Redesigning an antibody Fv against a GyrI-like protein

The target is a GyrI-like domain-containing protein from Burkholderiaceae: MPQEGEAIEPMHVDGGLYAVHRLVGPYALIAPTFHALYRGWLPQSGYARDNRPLLEVYRNPAIAGLQHACVTDLMIPIRKD

The starting Fv, numbered sequentially along each chain, is: VH: QVQLVQSGAEVKKPGSSVKVSCKASGGTLLINPVSWVRQAPGQGLEWMGWILLLLEEINYAQKFQGRVIITADESSNTAYMELNSLKSEDTAVYYCAKRHAERIGKVKTYDNLGLGIWGQGTMVTVSS VL: DIVLTQTPLSLPVSLGDQASISCRSSQSLLDSRGNTLLHWYLQKPGQSPKLLIYKVSNRLSGVPDRFSGSGSGTDFTLKISRVEAEDLGVYFCSQTLHNQPITFGAGTKLELK

Predicted starting complex, target first:
């Protein structure tokens, strides 16, 4: 079964509710992925953007030559209106 | 790792405008706000405003409201500050700067914590 | 706007001295999350400011441990335990309290006697 790389889950974390997207790939993809989340996903999500900082959570250490294996959880602050 | 490189020095007449560029390398301008700060010769630092390109949010210091325009372009990874109706008291070095990114454990954030990355500054001289 | 008052404005020292710089805020810099948003910069001649300490006491990577920040509420201090030649320049405090314009102190020039 192909893994779904676009799964997004709301989660409560210190400081409130976040939408969480697990990015597997080079760190260079972090910024474009945040852009897609704010411009593509969020407007159709049923959530509103909240005025707290976004978070990047590095789930594994970077290893030279293995950038495709980096796991970064991208967290955007949301609220239910 | 992120570097900010600004456009060169400018000499301007009173009443004109100046537009200073700030190009980032080694990282994107998209996520971390870009602030503009100026320093008149022999004087302290004065914050002018910031832009967060990701959210298309712009904030201006009240002193500059109506005279300053801060923009950014994602494709060129460049921020701009335009100051209109220049006066001799606008003679200053103009800096772009980005927030320090705090990392606690495995979590990185761009909260409201001092300016950790600065451009080299752009001298703008306003004289007749 | 929040006013930051630095004292002294000029601080002559000999190398190896301890130096102490005060910053006083016109209002509390404590935010609703328990952070105190007071920061310290060094500007050497002809250079951009460099952030040394954020949130009162947190040194940036690469800042020597001879630099320490302290304080709470409205009163803050930057100390240098043993001044070295590379420490000379102008020190600024700054605040970034939410929903306020960013402001800076007038600066303290650390210079040789």
């Amino acid at each position: 079964m192909p893994q779904e790389g676009e799964a997004i889950e709301p989660m409560h974390v210190d400081g409130g509710l976040y939408a969480v997207h697990r990015l597997v790939g080079p760190y260079a993809l972090i910024a474009p992925t945040f852009h897609a989340l704010y411009r593509g996903w969020l407007p159709q999500s049923g959530y509103a953007r909240d005025n707290r900082p976004l978070l990047e959570v590095y789930r594994n250490p970077a290893i030279a030559g293995l950038q495709h294996a980096c796991v970064t959880d991208l967290m955007i602050p949301i609220r239910k209106d | 790792q992120v570097q900010l490189v600004q456009s060169g020095a400018e000499v301007k007449k009173p009443g004109s405008s100046v537009k200073v560029s700030c190009k980032a390398s080694g990282g994107t301008l998209l996520i971390n706000p870009v602030s503009w700060v100026r320093q008149a010769p022999g004087q302290g630092l004065e914050w002018m405003g910031w832009i967060l390109l990701l959210l298309e949010e712009i904030n201006y210091a009240q002193k500059f409201q109506g005279r300053v325009i801060i923009t950014a372009d994602e494709s060129s990874n460049t921020a701009y500050m335009e100051l209109n109706s220049l006066k001799s008291e606008d003679t200053a070095v103009y800096y772009c700067a980005k927030r320090h990114a705090e990392r606690i454990g495995k979590v990185k954030t761009y909260d409201n914590l001092g300016l950790g990355i600065w451009g080299q500054g752009t001298m703008v001289t306003v004289s007749s | 706007d929040i006013v930051l008052t630095q004292t002294p404005l000029s601080l002559p020292v000999s190398l190896g001295d301890q130096a102490s710089i005060s910053c006083r805020s016109s209002q509390s810099l404590l935010d609703s999350r328990g952070n105190t948003l007071l920061h310290w910069y060094l500007q050497k001649p002809g250079q951009s400011p460099k952030l040394l300490i954020y949130k009162v006491s947190n040194r940036l990577s690469g800042v020597p441990d001879r630099f320490s920040g302290s304080g709470s509420g409205t009163d803050f201090t930057l100390k240098i335990s043993r001044v070295e030649a590379e420490d000379l320049g102008v020190y600024f405090c700054s605040q970034t309290l939410h929903n306020q314009p960013i402001t800076f102190g007038a600066g303290t020039k650390l210079e040789l006697k």

Every structure and outcome here comes from computational prediction of the interface, not from measurement.

Would heavy Arg103Lys/Gly116Ser change predicted binding? Both sit in CDR-H3, where Arg103 rests against target Tyr58 and Gly116 makes no lasting contact. Yes, modelled binding is much weaker. Lys103 still meets Tyr58 and Ser116 stays uninvolved, but heavy Thr109 loses a hydrogen bond to the target Leu54 backbone. Either substitution may have shifted the loop.

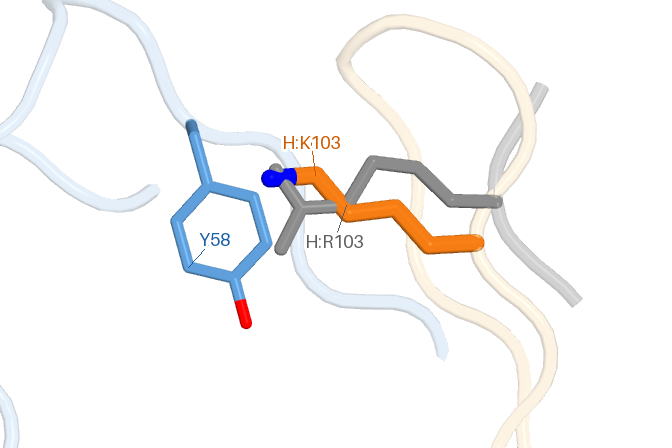
Heavy Arg103Lys beside target Tyr58, with the old side chain gray, the new one orange and the target blue. Only one of the repeated predictions is pictured each time, with dashes for its possible hydrogen bonds; some don't hold up in repeat predictions, and the text doesn't count them.

True or false: heavy Leu55Gly/Glu57Asp is predicted to strengthen binding? In CDR-H2, Leu55 lies against target Tyr38 and Arg49, and Glu57 forms a salt bridge with that arginine. False; modelled binding gets weaker. Asp57 keeps the bridge, but Gly55 only grazes Arg49, and heavy Leu30 and Tyr110 lose some packing. The missing leucine side chain is a plausible cause.

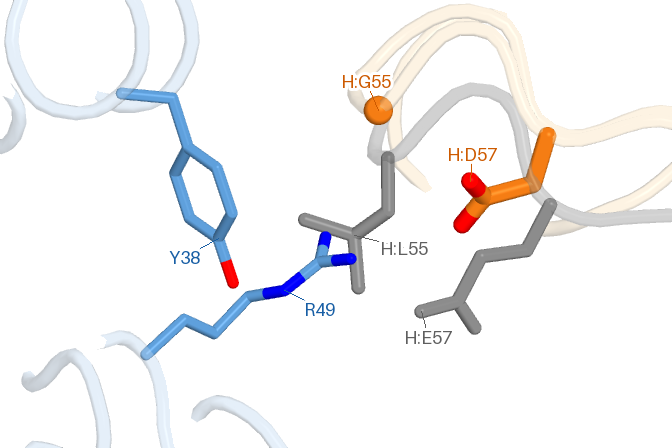
Heavy Leu55Gly/Glu57Asp with target Tyr38 and Arg49.

Is heavy Lys106Val/Val107Phe expected to enhance or reduce affinity? In CDR-H3, Lys106 pairs backbone to backbone with target Tyr58, while Val107 touches target Leu55 and Val57. It is expected to reduce it. Val106 keeps the pairing and adds contact with Val57, but Phe107 touches Val57 alone, suggesting that the ring fits this strand poorly.

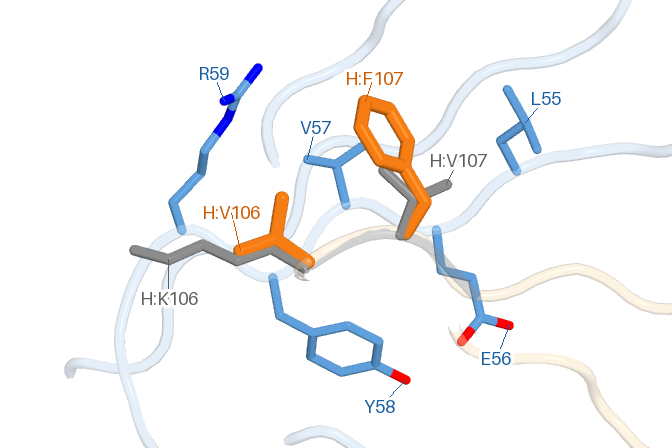
Heavy Lys106Val/Val107Phe along target Leu55 to Arg59.

Would heavy Leu54Met/Asp111Leu be expected to bind differently from the baseline, still the starting design? Leu54 in CDR-H2 contacts the target's helical His35 and Tyr38, and Asp111 in CDR-H3 contacts target Pro53. Yes, it is predicted to bind far more weakly. The variant cannot be placed reliably, so contacts offer no explanation.

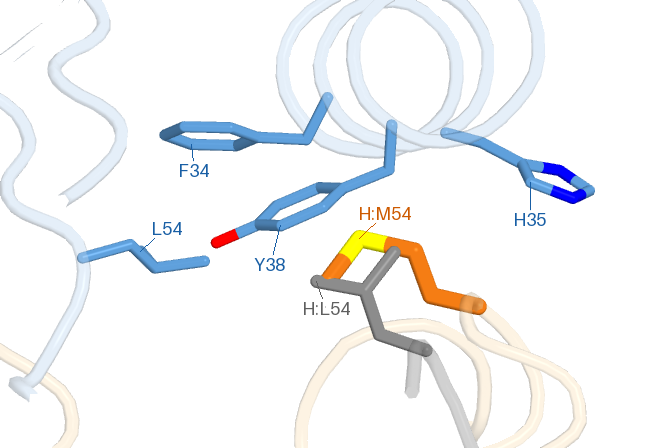
Heavy Leu54Met among target Phe34, His35, Tyr38 and Leu54.

True or false: heavy Thr28Val/Tyr110Lys/Asp111Asn is predicted to improve binding? Thr28 in CDR-H1 meets target Ala31. In CDR-H3, Tyr110 leans on target Leu54 and hydrogen-bonds to target Glu56, while Asp111 touches target Pro53. False; computed binding falls sharply. The resulting pose is uncertain. Losing tyrosine's ring and hydroxyl could matter, but this round cannot separate the substitutions.

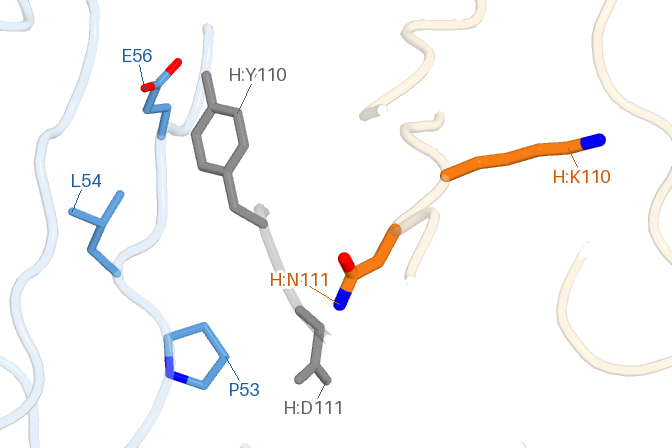
Heavy Tyr110Lys/Asp111Asn, laid onto the baseline pose, near target Pro53, Leu54 and Glu56.

Is heavy Leu54Asn/Lys108Arg/Tyr110Phe predicted to raise or lower affinity? Leu54 contacts target His35 and Tyr38. Lys108, in CDR-H3, pairs with the target Glu56 backbone and touches target Tyr58, while Tyr110 engages target Leu54 and Glu56. A large drop is expected. No dependable pose emerges, though a polar residue at a hydrophobic contact and a missing hydroxyl are both possible liabilities.

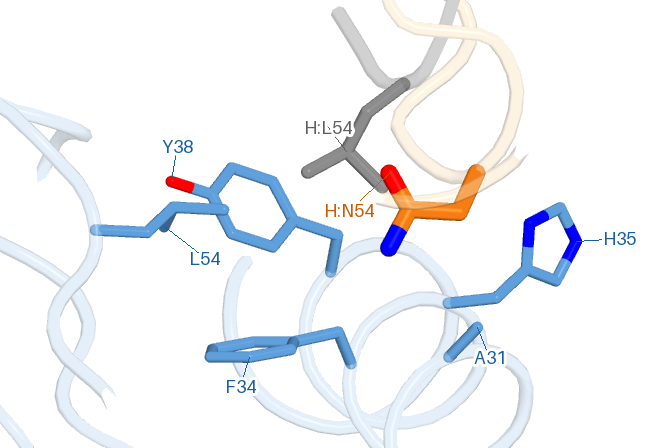
Heavy Leu54Asn with target Ala31, Phe34, His35, Tyr38 and Leu54.

Would heavy Val107His/Lys108Met make a difference? These neighbors follow the target strand, Val107 against its Leu55 and Val57, Lys108 against its Glu56 and Tyr58. Yes, modelled binding is far weaker. The new contacts are too uncertain to read, but polar histidine may suit that hydrophobic patch poorly.

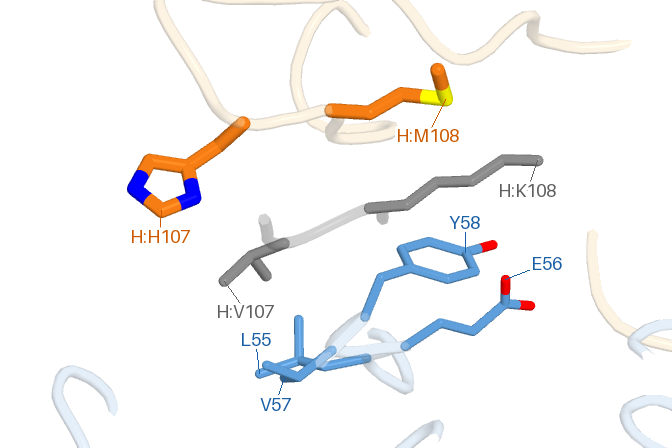
Heavy Val107His/Lys108Met, laid onto the baseline pose, along target Leu55 to Tyr58.

True or false: heavy Thr109Ser/Asp111Thr is expected to tighten binding? In CDR-H3, Thr109 hydrogen-bonds to the target Leu54 backbone, and Asp111 sits against target Pro53. False; predicted binding weakens. Ser109 loses the bond and merely brushes target Pro53, Leu54 and Leu55, while Thr111 hardly reaches Pro53. The fit appears looser.

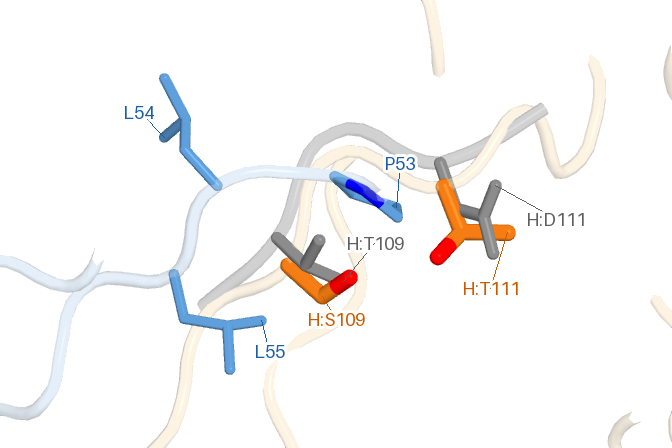
Heavy Thr109Ser/Asp111Thr with target Pro53, Leu54 and Leu55.

Is heavy Leu55Tyr/Lys106Arg expected to enhance or reduce affinity? Leu55 touches target Tyr38 and Arg49, and Lys106 holds target Tyr58 through the backbone. It is expected to enhance it, and this becomes the baseline. Tyr55 keeps both neighbors. Arg106 retains the backbone bond, lies against Tyr58 and hydrogen-bonds to the target Arg59 backbone, although heavy Tyr110 slips off target Leu54. Arginine's reach and flat guanidinium group may help, as may tyrosine's broader surface.

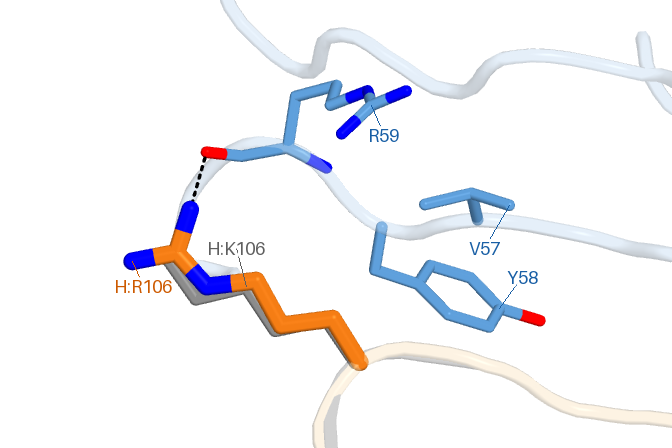
Heavy Lys106Arg beside target Val57, Tyr58 and Arg59.

Would heavy Glu57Met/Val107Thr/Tyr110Phe be expected to bind differently from this baseline? Glu57 pairs with target Arg49, Val107 contacts target Leu55 and Val57, and Tyr110 touches and hydrogen-bonds to target Glu56. Yes, far more weakly in the prediction. There is no trustworthy pose, but methionine cannot form the salt bridge, threonine adds polarity and phenylalanine lacks the hydroxyl. Any of these could contribute.

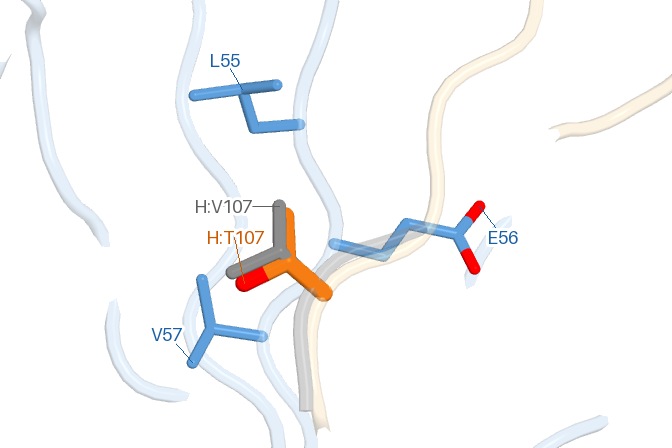
Heavy Val107Thr with target Leu55, Glu56 and Val57.

True or false: heavy Glu56Gly/Thr109Ile with light Asn99Gly is predicted to strengthen binding? Heavy Glu56 in CDR-H2 forms a salt bridge with target Arg39, Thr109 bonds to the target Leu54 backbone, and light Asn99 in CDR-L3 has no stable contact. True, computed binding improves, and all three join the baseline. Neither glycine holds the target, but Ile109 nestles against target Pro53 and Leu55. Heavy Tyr110 regains target Leu54 and pairs with its backbone, and heavy Lys108 adds packing against target Glu56. Better seating of CDR-H3 may outweigh the lost bridge, though no substitution is tested alone.

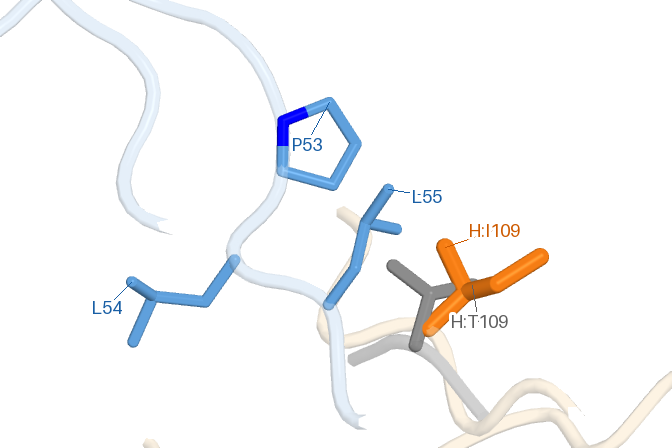
Heavy Thr109Ile beside target Pro53, Leu54 and Leu55.

Is heavy Leu54Trp/Tyr55Trp/Asp111Tyr predicted to raise or lower affinity? Leu54 now contacts target Phe34 and Tyr38, Tyr55 touches target Arg49 and hydrogen-bonds to Tyr38, and Asp111 meets target Pro53. It is expected to lower it greatly. Trp54 keeps only Tyr38, Trp55 only Arg49, and Tyr111 has no lasting partner. Heavy Leu30, heavy Ile31 and light Arg33 also lose contacts, suggesting that the added bulk displaces the Fv.

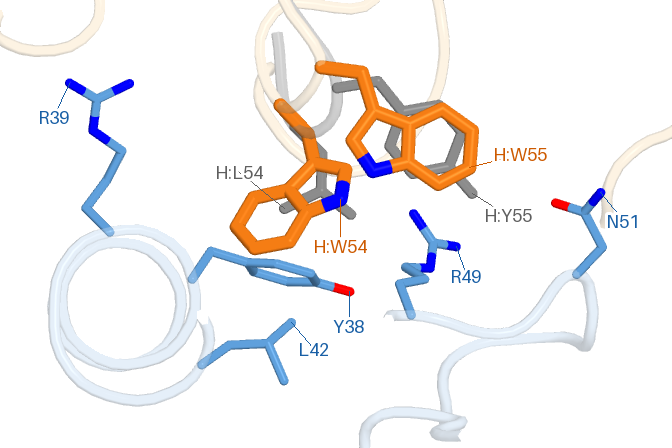
Heavy Leu54Trp/Tyr55Trp near target Tyr38, Arg39 and Arg49, with the baseline laid onto the new pose.

Would heavy Leu53Pro/Tyr55Asn/Ile109Thr alter predicted binding? Leu53 in CDR-H2 skims target Arg39, Tyr55 engages target Tyr38 and Arg49, and Ile109 covers target Pro53 and Leu55. Yes, modelled binding is much weaker. Pro53 of the heavy chain makes no stable contact, and Asn55 keeps Tyr38 but loses Arg49. Thr109 recovers its old hydrogen bond and heavy Glu74 gains a salt bridge to target Arg39, yet heavy Val107 and Tyr110 lose packing. The polar gains apparently cannot compensate, and proline may also distort its loop.

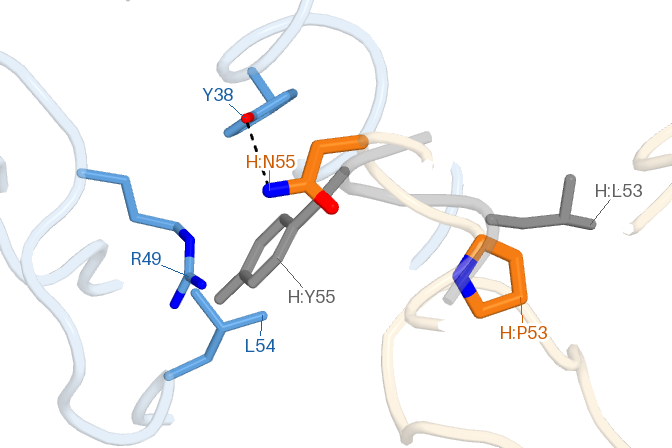
Heavy Leu53Pro/Tyr55Asn with target Tyr38, Arg49 and Leu54.

True or false: heavy Asp111Tyr with light Arg33Trp is expected to improve binding? Asp111 and Arg33, the latter in CDR-L1, both rest on target Pro53. False; predicted binding drops steeply. Tyr111 still touches Pro53, while Trp33 meets target Arg52 instead. Two large rings may crowd this loop, though the contacts hardly explain so large a loss.

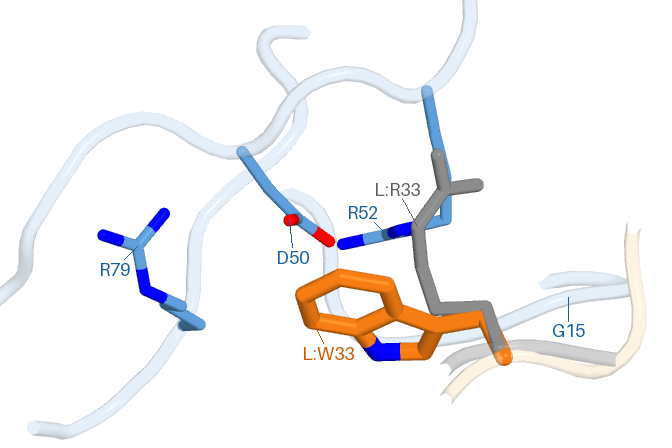
Light Arg33Trp near target Asp50, Arg52 and Arg79, with the baseline laid onto the new pose.

Is heavy Tyr55Glu/Asp111Tyr with light His98Arg expected to enhance or reduce affinity? Tyr55 engages target Tyr38 and Arg49, Asp111 touches target Pro53, and His98 in CDR-L3 hydrogen-bonds to target Asn51. A large reduction is expected. Glu55 forms a salt bridge with Arg49 but lacks the hydrogen bond to Tyr38, Tyr111 only grazes Pro53, and Arg98 touches Asn51 without bonding. Those losses probably outweigh the new charge pair.

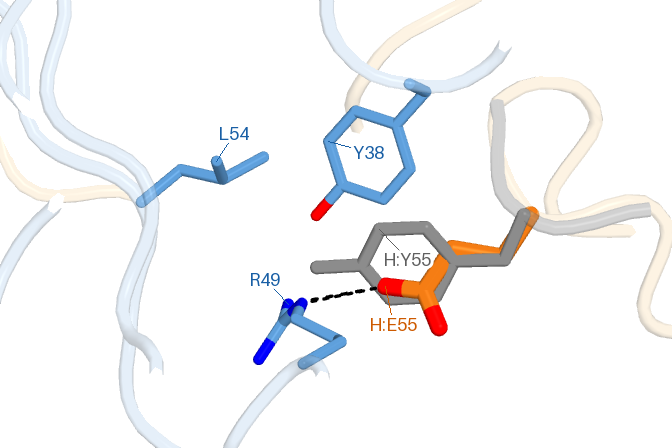
Heavy Tyr55Glu with target Tyr38, Arg49 and Leu54.

The best design, predicted to bind far better than the start, carries heavy Leu55Tyr/Glu56Gly/Lys106Arg/Thr109Ile and light Asn99Gly: VH: QVQLVQSGAEVKKPGSSVKVSCKASGGTLLINPVSWVRQAPGQGLEWMGWILLLYGEINYAQKFQGRVIITADESSNTAYMELNSLKSEDTAVYYCAKRHAERIGRVKIYDNLGLGIWGQGTMVTVSS VL: DIVLTQTPLSLPVSLGDQASISCRSSQSLLDSRGNTLLHWYLQKPGQSPKLLIYKVSNRLSGVPDRFSGSGSGTDFTLKISRVEAEDLGVYFCSQTLHGQPITFGAGTKLELK

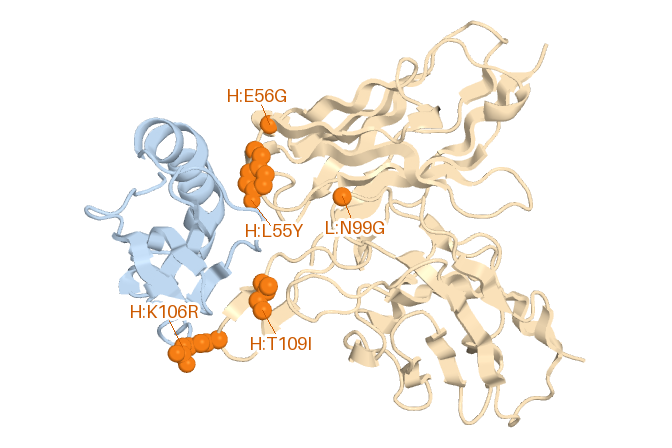
The final complex, with the target pale blue, the binder pale orange and substituted side chains as orange spheres.

The predictions favor a CDR-H3 that runs along the target strand, with heavy Arg106, Lys108 and Tyr110 pairing with the backbones of target Tyr58, Glu56 and Leu54. They favor long side chains at heavy 103, 106 and 108 against target Tyr58, branched hydrophobic ones at heavy 107 and 109 around target Leu55, and tyrosine at heavy 110 to bond with target Glu56.

On the helix, the favored design sets heavy Thr28, Leu30 and Ile31 around target Ala31, and heavy Leu54 and Tyr55 against target Tyr38. Along the target's loop, it keeps acidic heavy Glu57 by Arg49, light His98 bonded to Asn51, and heavy Asp111 and light Arg33 on Pro53.

Since substitutions always come in groups, the cautions are tentative. The predictions disfavor replacing heavy Leu54, Val107, Tyr110 or Asp111, shrinking heavy 55, adding tryptophans in CDR-H2, and giving up close packing for an extra polar contact.